The surface this nanobody covers is largely helical: a stretch near the start of the target chain, together with patches from its middle and its far end. The target is a carrier domain-containing protein from Paenibacillus, and the sequence may represent just one domain of it.

Target sequence: MDAVNKIADVIVIKVKQLLEFQEDIDLDEDLIALGLNSMDLMALSVDLEDIFNIDFKPEELLFKNFSSIRKLSGLIEKKMNG

Starting nanobody: QVQLQESGGGLVQAGGSLRLSCAASGSISIFAYLGWYRQAPGKQRELVAVIVNTVLVYADSVKGRFTISRDNAKNTVYLQMDSLRPEDTAVYYCNADLTVRGDEEYWGQGTQVTVSS

The predicted pose of the binder on its target:
């Protein structure tokens, strides 16, 4: 039985909606190569703050943190624990 | 220990409606993640609709047709499914998770939904 990664599942839905992308996105897929830009990053950050009840610091709003589902999920998990 | 029990599945013609219920044996107000997944034959389990904290999240394939809701007094989560399509055919599973991270999560046994054309 495969483990369900709930944070990643939610992020994928939001990224697909934002980029109007209909195909599955692997955890390590390069979101910037899929078209994620700085406006998308900011819109996504606002949505995720609301959904997961977290606050991103300005220094966390970087493409390197938003460049894959895996990286973004990890950051959110840290913030939910901290 | 919380037990989840789905009901409301069945056979319905395309364009029809079904309402799924997921009754919990304890309070659902403590869960940060309450929702529905589905699994069609030969496919992986996929998120359908979920309440994360207070925010409703829907898969694009069901947005506008399905509505998730909860009744904390009855400890029940609902999935109203309208305008059903054959591709909605799947086993639907209720999921509850205390922390979103899977630390303390519960699954129902699943209920079959079959949509005929």
């Amino acid at each position: 039985m495969d483990a369900v990664n709930k944070i990643a599942d939610v992020i994928v839905i939001k990224v697909k909606q934002l980029l109007e992308f209909q195909e599955d996105i692997d955890l390590d897929e390069d979101l910037i190569a899929l078209g994620l830009n700085s406006m998308d990053l900011m819109a996504l950050s606002v949505d995720l703050e609301d959904i997961f009840n977290i606050d991103f610091k300005p220094e966390e709003l970087l493409f390197k943190n938003f460049s894959s589902i895996r990286k973004l999920s990890g950051l959110i998990e840290k913030k939910m624990n901290g | 220990q919380v037990q989840l029990q789905e009901s409301g599945g069945g056979l319905v013609q395309a364009g029809g409606s079904l309402r799924l219920s997921c009754a919990a044996s304890g309070s659902i107000s403590i869960f940060a993640y309450l929702g529905w997944y589905r699994q069609a034959p030969g496919k992986q389990r996929e998120l359908v609709a979920v309440i994360v904290n207070t925010v409703l999240v829907y898969a694009d394939s069901v947005k506008g047709r399905f509505t998730i809701s909860r009744d904390n007094a009855k400890n029940t989560v609902y999935l109203q499914m309208d305008s059903l399509r054959p591709e909605d055919t799947a086993v639907y599973y209720c999921n509850a998770d205390l922390t979103v991270r899977g630390d303390e999560e519960y699954w129902g046994q699943g209920t079959q939904v079959t949509v005929s054309s």

Residues are numbered sequentially along each chain, not by an antibody scheme. All structures and binding changes here are computed predictions, not laboratory measurements.

At the outset, the nanobody's Tyr33, Asp97 and Glu105 gather around target Lys6, while its framework meets target Val4, Asp9, Ile13 and Gln17. The CDR2 loop lies against target Asp50, Ile51 and Phe52, and CDR3 reaches target Glu77, Met80 and Asn81. Each trial mutates the working design, meaning the best nanobody so far, and is compared with it.

Q: What happens when we change Thr99 to Ser in CDR3?

A: Predicted binding is essentially unchanged. Threonine only grazes target Met80, and serine finds no steady partner, so the missing methyl group seems to matter little. A few contacts appear elsewhere without net benefit, and the starting nanobody remains the working design.

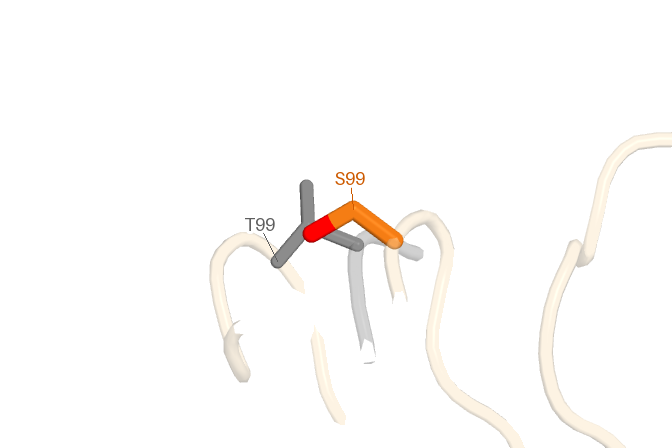
Thr99 to Ser, with no target residue near enough to draw; close-ups show the old side chain in gray, the new in orange and target residues in blue. These views use one predicted model apiece and draw its polar contacts as dashes; a bond that most other predictions lack is treated as absent in the text.

Q: What about Glu105 to Asp, also in CDR3?

A: This mutation is predicted to strengthen binding. Both acids form a salt bridge with target Lys6, but with aspartate in place, the nanobody's Asn95 also hydrogen-bonds to that lysine. The shorter side chain may hold the lysine where more partners can reach it. Asp105 joins the working design.

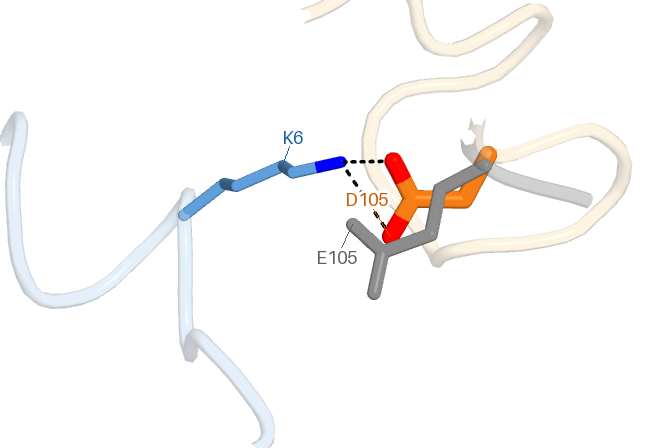
Glu105 to Asp, with target Lys6.

Q: How does Tyr33 to Glu fare in CDR1?

A: The modelled interface deteriorates sharply. Glutamate still rests against target Lys6, as tyrosine does, but forms no salt bridge, and framework Tyr37 loses its hydrogen bond to target Asp9. A lysine has a long hydrocarbon stem, which a ring probably covers better than an acid can. Tyr33 stays.

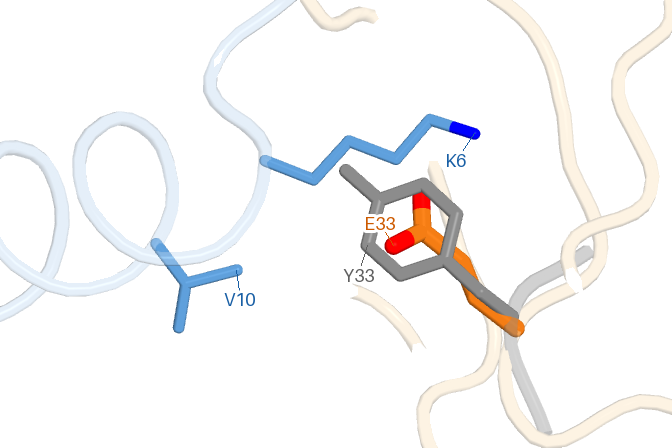
Tyr33 to Glu, with target Lys6 and Val10.

Q: Suppose we combine Tyr33 to Asn with Tyr58 to Ala, in CDR2?

A: The nanobody is far less likely to bind, by the model. Beforehand, Tyr33 lies on target Lys6 and the backbone of Tyr58 hydrogen-bonds to target Gln17. Afterward there is no reliable placement from which to read contacts. This trial alone cannot divide the blame, and neither mutation is kept.

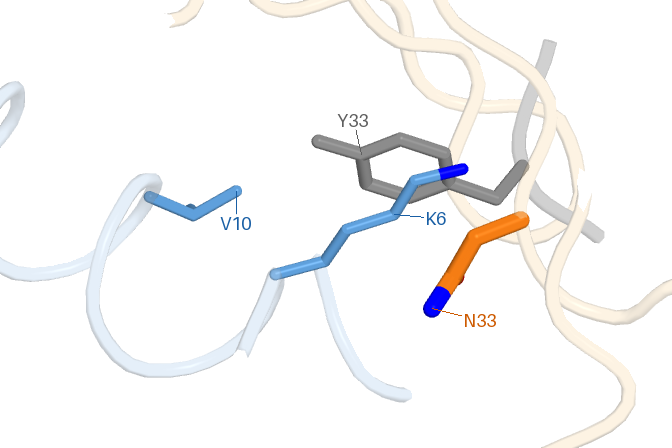
Tyr33 to Asn, with target Lys6 and Val10.

Q: What does Val52 to Ser do in CDR2?

A: It is predicted to destabilize the complex severely. Valine nestles against target Ile51 and Phe52, whereas with serine the model cannot settle on a bound arrangement. A small hydroxyl-bearing side chain is presumably a poor partner for that greasy patch, so we retain valine.

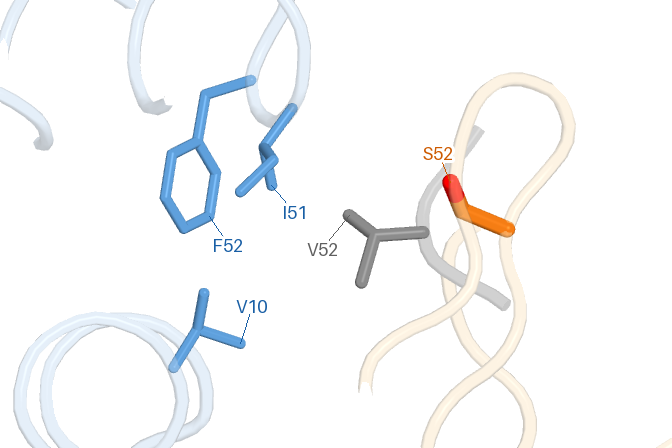
Val52 to Ser, with target Val10, Ile51 and Phe52.

Q: What follows from Asn53 to Ala and Tyr58 to Met in CDR2, plus Asn95 to Leu in CDR3?

A: The set is predicted to weaken binding. Ala53 gives up the hydrogen bond to the backbone of target Ile51. Met58 only skims target Ile13 and Gln17, without the earlier backbone bond, and Leu95 leans on target Lys6 instead of hydrogen-bonding to it. New packing between the nanobody's Tyr37 and target Asp9 apparently cannot offset these polar losses, and we discard the set.

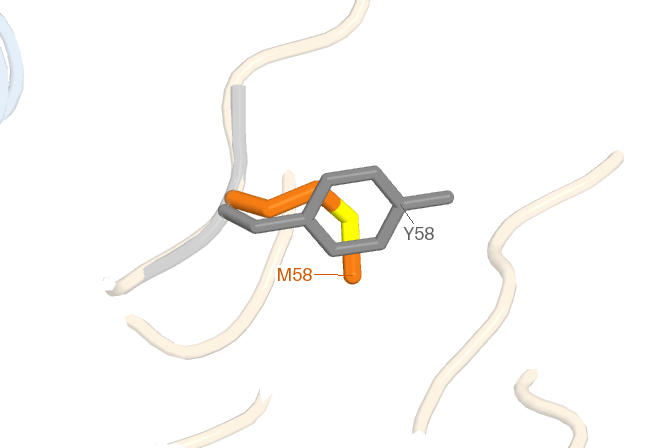
Tyr58 to Met, with no target residue near enough to draw.

Q: How about Tyr33 to Gln, Val55 to Met and Arg101 to Asn, one in each CDR?

A: The model makes binding much less likely. In the working design, Tyr33 covers target Lys6, Val55 touches target Asp50 and Ile51, and Arg101 meets target Glu77 and hydrogen-bonds to Asn81 on the same helix. The mutant has no trustworthy docked structure, so no single cause can be identified. All three revert.

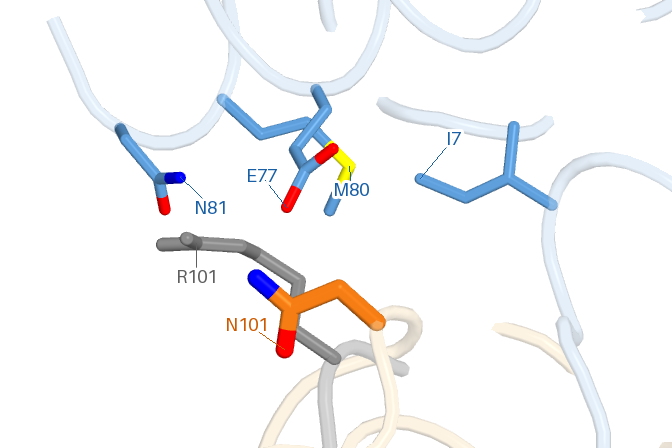
Arg101 to Asn, with target Ile7, Glu77, Met80 and Asn81.

Q: And Tyr33 to Leu, paired with Tyr58 to Ala?

A: The modelled interface holds about level. Leucine takes over tyrosine's packing against target Lys6, while Ala58 loses the backbone bond and just brushes target Ile13 and Gln17. The earlier pair with Ala58 differs only in having asparagine at 33, which points to asparagine as the trouble there. Leucine's nonpolar bulk seems adequate, but the working design stands.

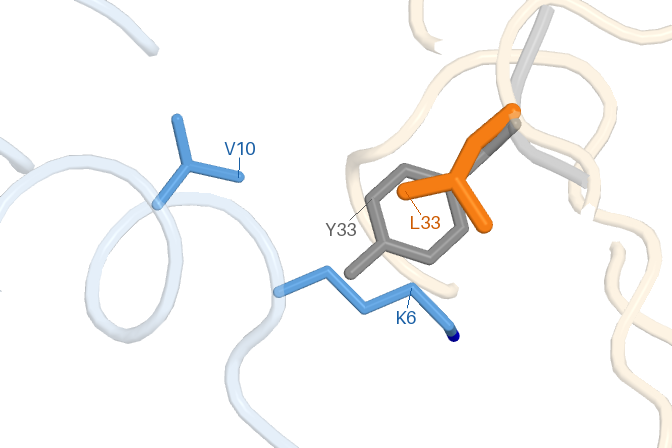
Tyr33 to Leu, with target Lys6 and Val10.

Q: What comes of Tyr33 to Trp, Val55 to Lys and Asn95 to Asp together?

A: They are predicted to stabilize the complex. Tryptophan's larger ring extends the contact from target Lys6 to Val10. Lys55 keeps valine's packing on target Asp50 and Ile51 and adds a salt bridge to that aspartate. Asp95 turns a hydrogen bond with target Lys6 into a salt bridge, although Arg101 slips off target Glu77. Each mutation makes chemical sense, but the gain belongs to the group, and all three are carried forward.

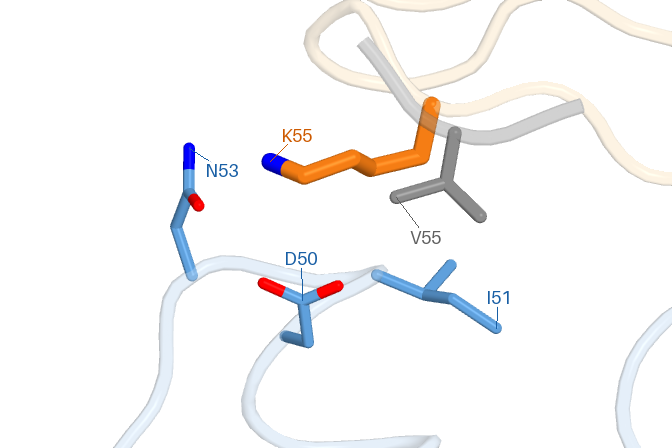
Val55 to Lys, with target Asp50, Ile51 and Asn53.

Q: Where does Val100 to Pro, in CDR3, leave us?

A: About where we are, in predicted binding. Valine sits against target Met80, and proline touches both that residue and target Phe52. Either compact nonpolar side chain seems to suit this spot, and the extra contact brings no clear gain. We keep valine.

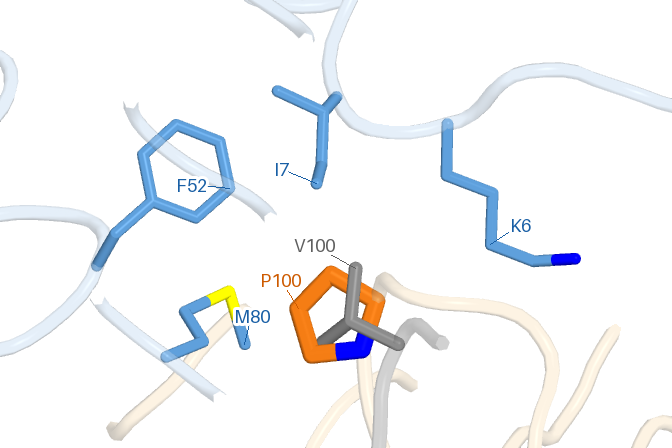
Val100 to Pro, with target Lys6, Ile7, Phe52 and Met80.

Q: What if we make Ala59 to Ile in CDR2, with Asp95 to Tyr and Gly102 to Thr in CDR3?

A: The combination is predicted to weaken binding greatly. Ile59 presses on target Ile13, which alanine hardly reaches, and Thr102 loses glycine's faint contact with target Met1 and Ala3. Tyr95 packs against target Met1 and Lys6, but offers the lysine a hydrogen bond in place of a salt bridge. Framework Tyr37 and Leu47 also let go of target Asp9. Despite new packing elsewhere, the added bulk may unseat the nanobody. None is adopted.

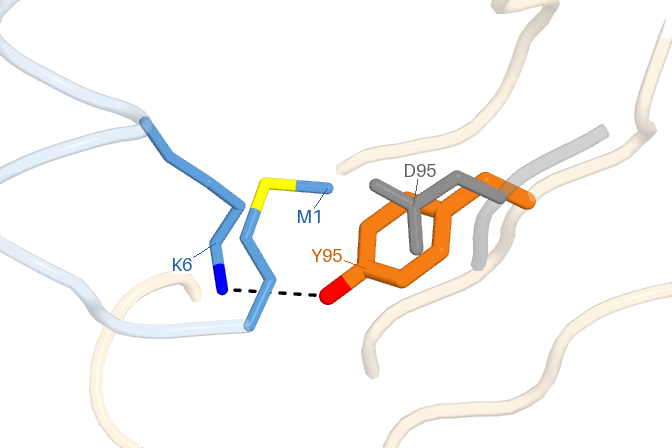
Asp95 to Tyr, with target Met1 and Lys6.

Q: How does the design respond to Trp33 to Met with Gly102 to Asn?

A: Its modelled interface deteriorates markedly. Met33 keeps target Lys6, adds a backbone hydrogen bond to it, and trades target Val10 for Ile7 and Phe52. Asn102, like glycine, scarcely meets the target. Meanwhile the nanobody's Asn53 and Arg101 lose hydrogen bonds, and Asp105 loses its salt bridge. Either mutation could be responsible, so being nonpolar at 33 is no guarantee. Both are dropped.

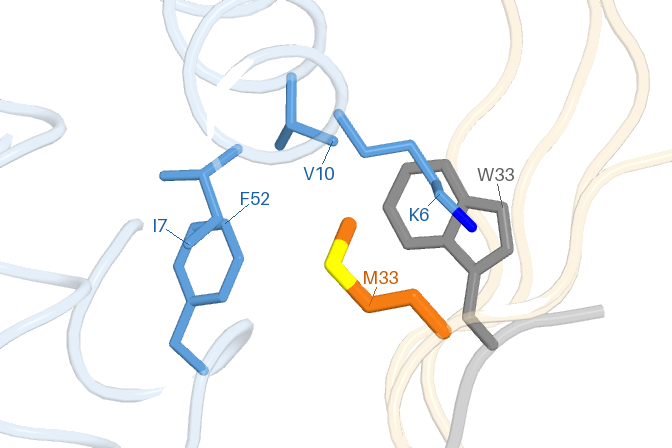
Trp33 to Met, with target Lys6, Ile7, Val10 and Phe52.

Q: What does Gly102 to Phe do by itself?

A: Binding becomes less likely, by the model. Glycine lightly touches target Met1 and Ala3, and the ring merely grazes the alanine. The nanobody's Arg101 gains packing on target Asn81, but Asp97 loses its salt bridge to target Lys6. Glycine may permit a loop shape that positions this acid, and it stays.

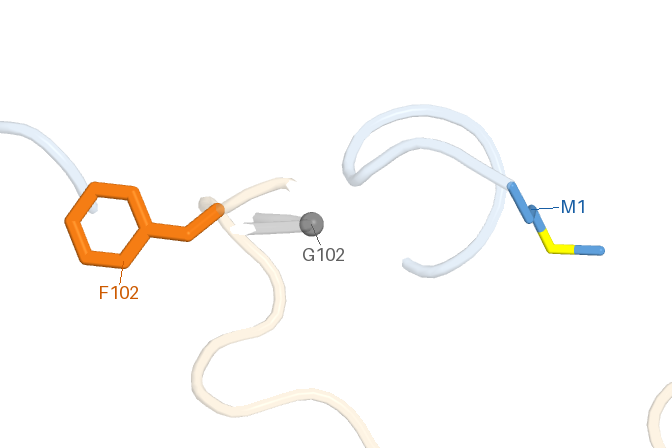
Gly102 to Phe, with target Met1.

Q: Now consider Trp33 to Asp, Val52 to Phe and Gly102 to Trp. What results?

A: The trio is predicted to destabilize the complex heavily. It replaces the ring over target Lys6 and Val10, the valine against target Ile51 and Phe52, and the glycine near the target's first residues. No dependable bound structure emerges, so we cannot tell whether the acid or either large ring is chiefly at fault. The working design is unaltered.

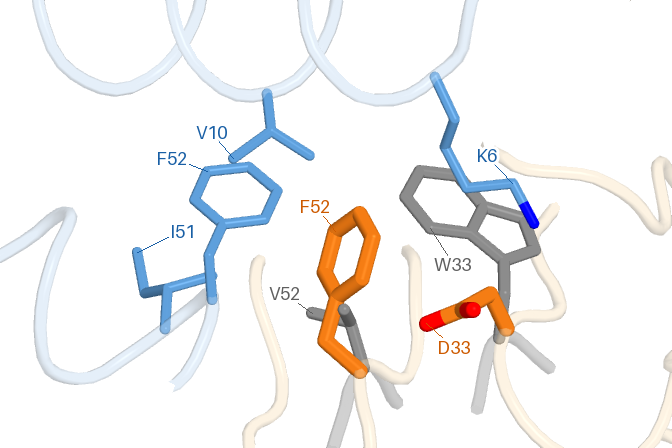
Val52 to Phe and Trp33 to Asp, with target Lys6, Val10, Ile51 and Phe52.

Q: What do we get from Thr54 to Gly in CDR2, alongside Val100 to Pro?

A: Predicted binding hardly moves. Position 54 has no lasting target contact with either residue. Proline again adds target Phe52 to valine's contact with Met80, and the nanobody's Arg101 regains target Glu77. Since proline alone is also neutral, Gly54 appears to be as well. The pair is set aside.

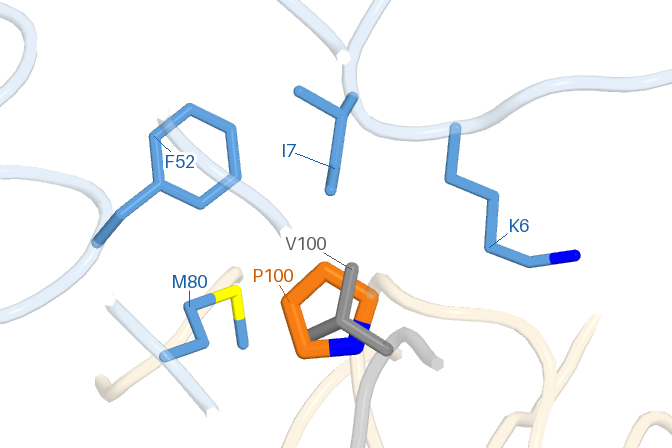
Val100 to Pro, with target Lys6, Ile7, Phe52 and Met80.

Q: And Thr54 to Gly alongside Arg101 to Leu?

A: The modelled interface improves. Gly54 still has no steady partner. Arginine touches target Ala3 and hydrogen-bonds to target Asn81 and the backbone of Met80, while leucine gives up those bonds and packs against the alanine and methionine. Given glycine's neutral showing in the previous trial, leucine is the likelier contributor, perhaps because it covers nonpolar surface without burying a charge. Both enter the working design.

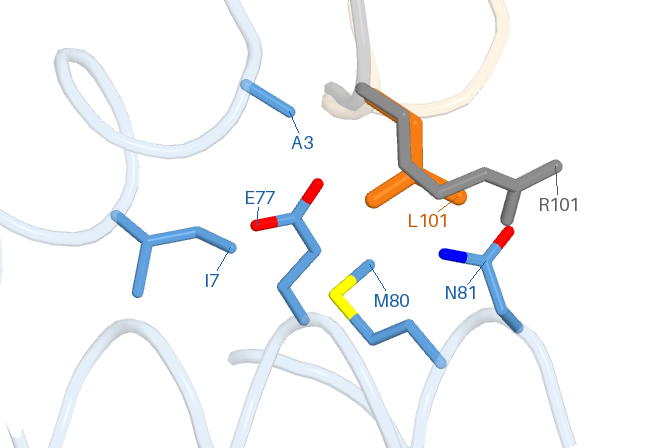
Arg101 to Leu, with target Ala3, Ile7, Glu77, Met80 and Asn81.

Q: What is the effect of Ile30 to Val in CDR1 with Lys55 to Ser?

A: The nanobody is about as likely to bind as before, by the model. Neither residue at 30 engages the target steadily. Ser55 replaces the salt bridge to target Asp50 with a hydrogen bond and touches target Ile51, while the nanobody's Val52 and Asn53 lose some packing. A positive charge at 55 therefore looks optional. We make no change.

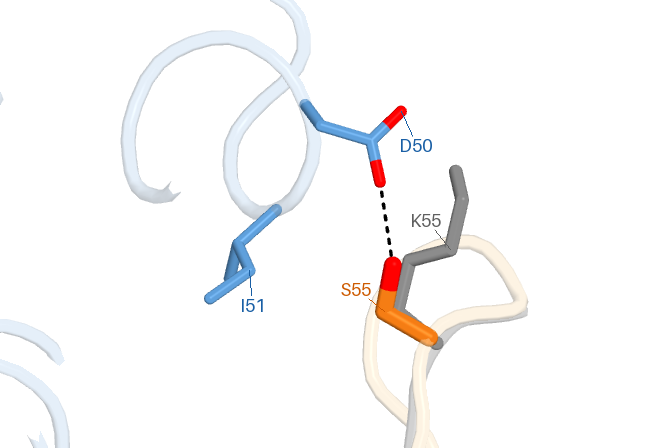
Lys55 to Ser, with target Asp50 and Ile51.

Q: How do Trp33 to Thr and Gly102 to Leu play out?

A: They are predicted to weaken binding substantially. Threonine reaches target Lys6 but no longer Val10, and Leu102 meets target Asn5 where glycine skims Ala3. Some contacts form elsewhere, but framework Asp60 loses its hydrogen bond to target Gln17, and Asp97 its packing on target Lys6. Both the lost ring and the lost glycine may contribute, and neither mutation is retained.

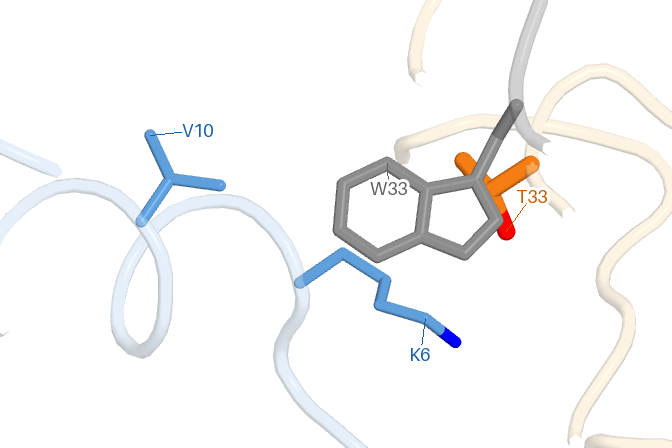
Trp33 to Thr, with target Lys6 and Val10.

Q: What happens with Asp95 to Ala alone?

A: The complex is predicted to be much less stable. Aspartate forms a salt bridge with target Lys6, and alanine makes no steady contact. The nanobody's Val57 and Asp60 also release target Lys14 and Gln17, and extra packing by Val100 and Leu101 does not compensate. Asp95 appears to help anchor the whole interface, and it remains.

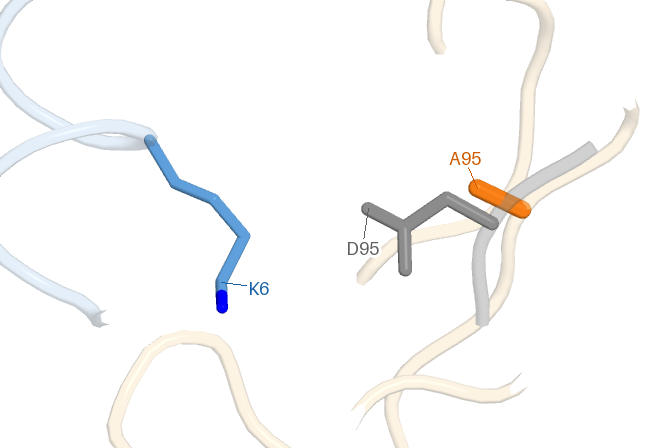
Asp95 to Ala, with target Lys6.

The best design overall carries Tyr33 to Trp, Thr54 to Gly, Val55 to Lys, Asn95 to Asp, Arg101 to Leu and Glu105 to Asp. By the model, it is far more likely to bind than the starting nanobody, and its interface is predicted with confidence.

Final nanobody: QVQLQESGGGLVQAGGSLRLSCAASGSISIFAWLGWYRQAPGKQRELVAVIVNGKLVYADSVKGRFTISRDNAKNTVYLQMDSLRPEDTAVYYCDADLTVLGDEDYWGQGTQVTVSS

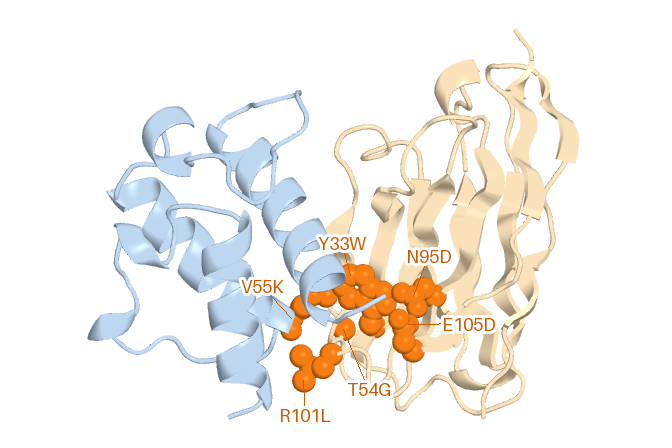
The whole final complex, with the target in pale blue, the nanobody in pale orange and side chains that differ from the start as orange spheres.

So what does this target want from a binder? The predictions favor surrounding target Lys6 with aspartates at nanobody positions 95, 97 and 105, and with tryptophan at 33, which also covers target Val10. Tyrosine or leucine seems workable there too.

They also favor nonpolar partners for the target's greasy patches: Val52 against target Ile51 and Phe52, valine or proline at 100 against target Met80, and Leu101 against target Ala3 and Met80. Position 55 accepts lysine or serine facing target Asp50. The best design also preserves hydrogen bonds from its Tyr37, Asn53 and Asp60 to target Asp9, the Ile51 backbone and Gln17, respectively.

The predictions argue against small polar or acidic residues at 33, serine at 52 and removing the acid at 95. Glycine is the safest choice at 102, since every design that replaces it fares worse, although only phenylalanine is tested alone.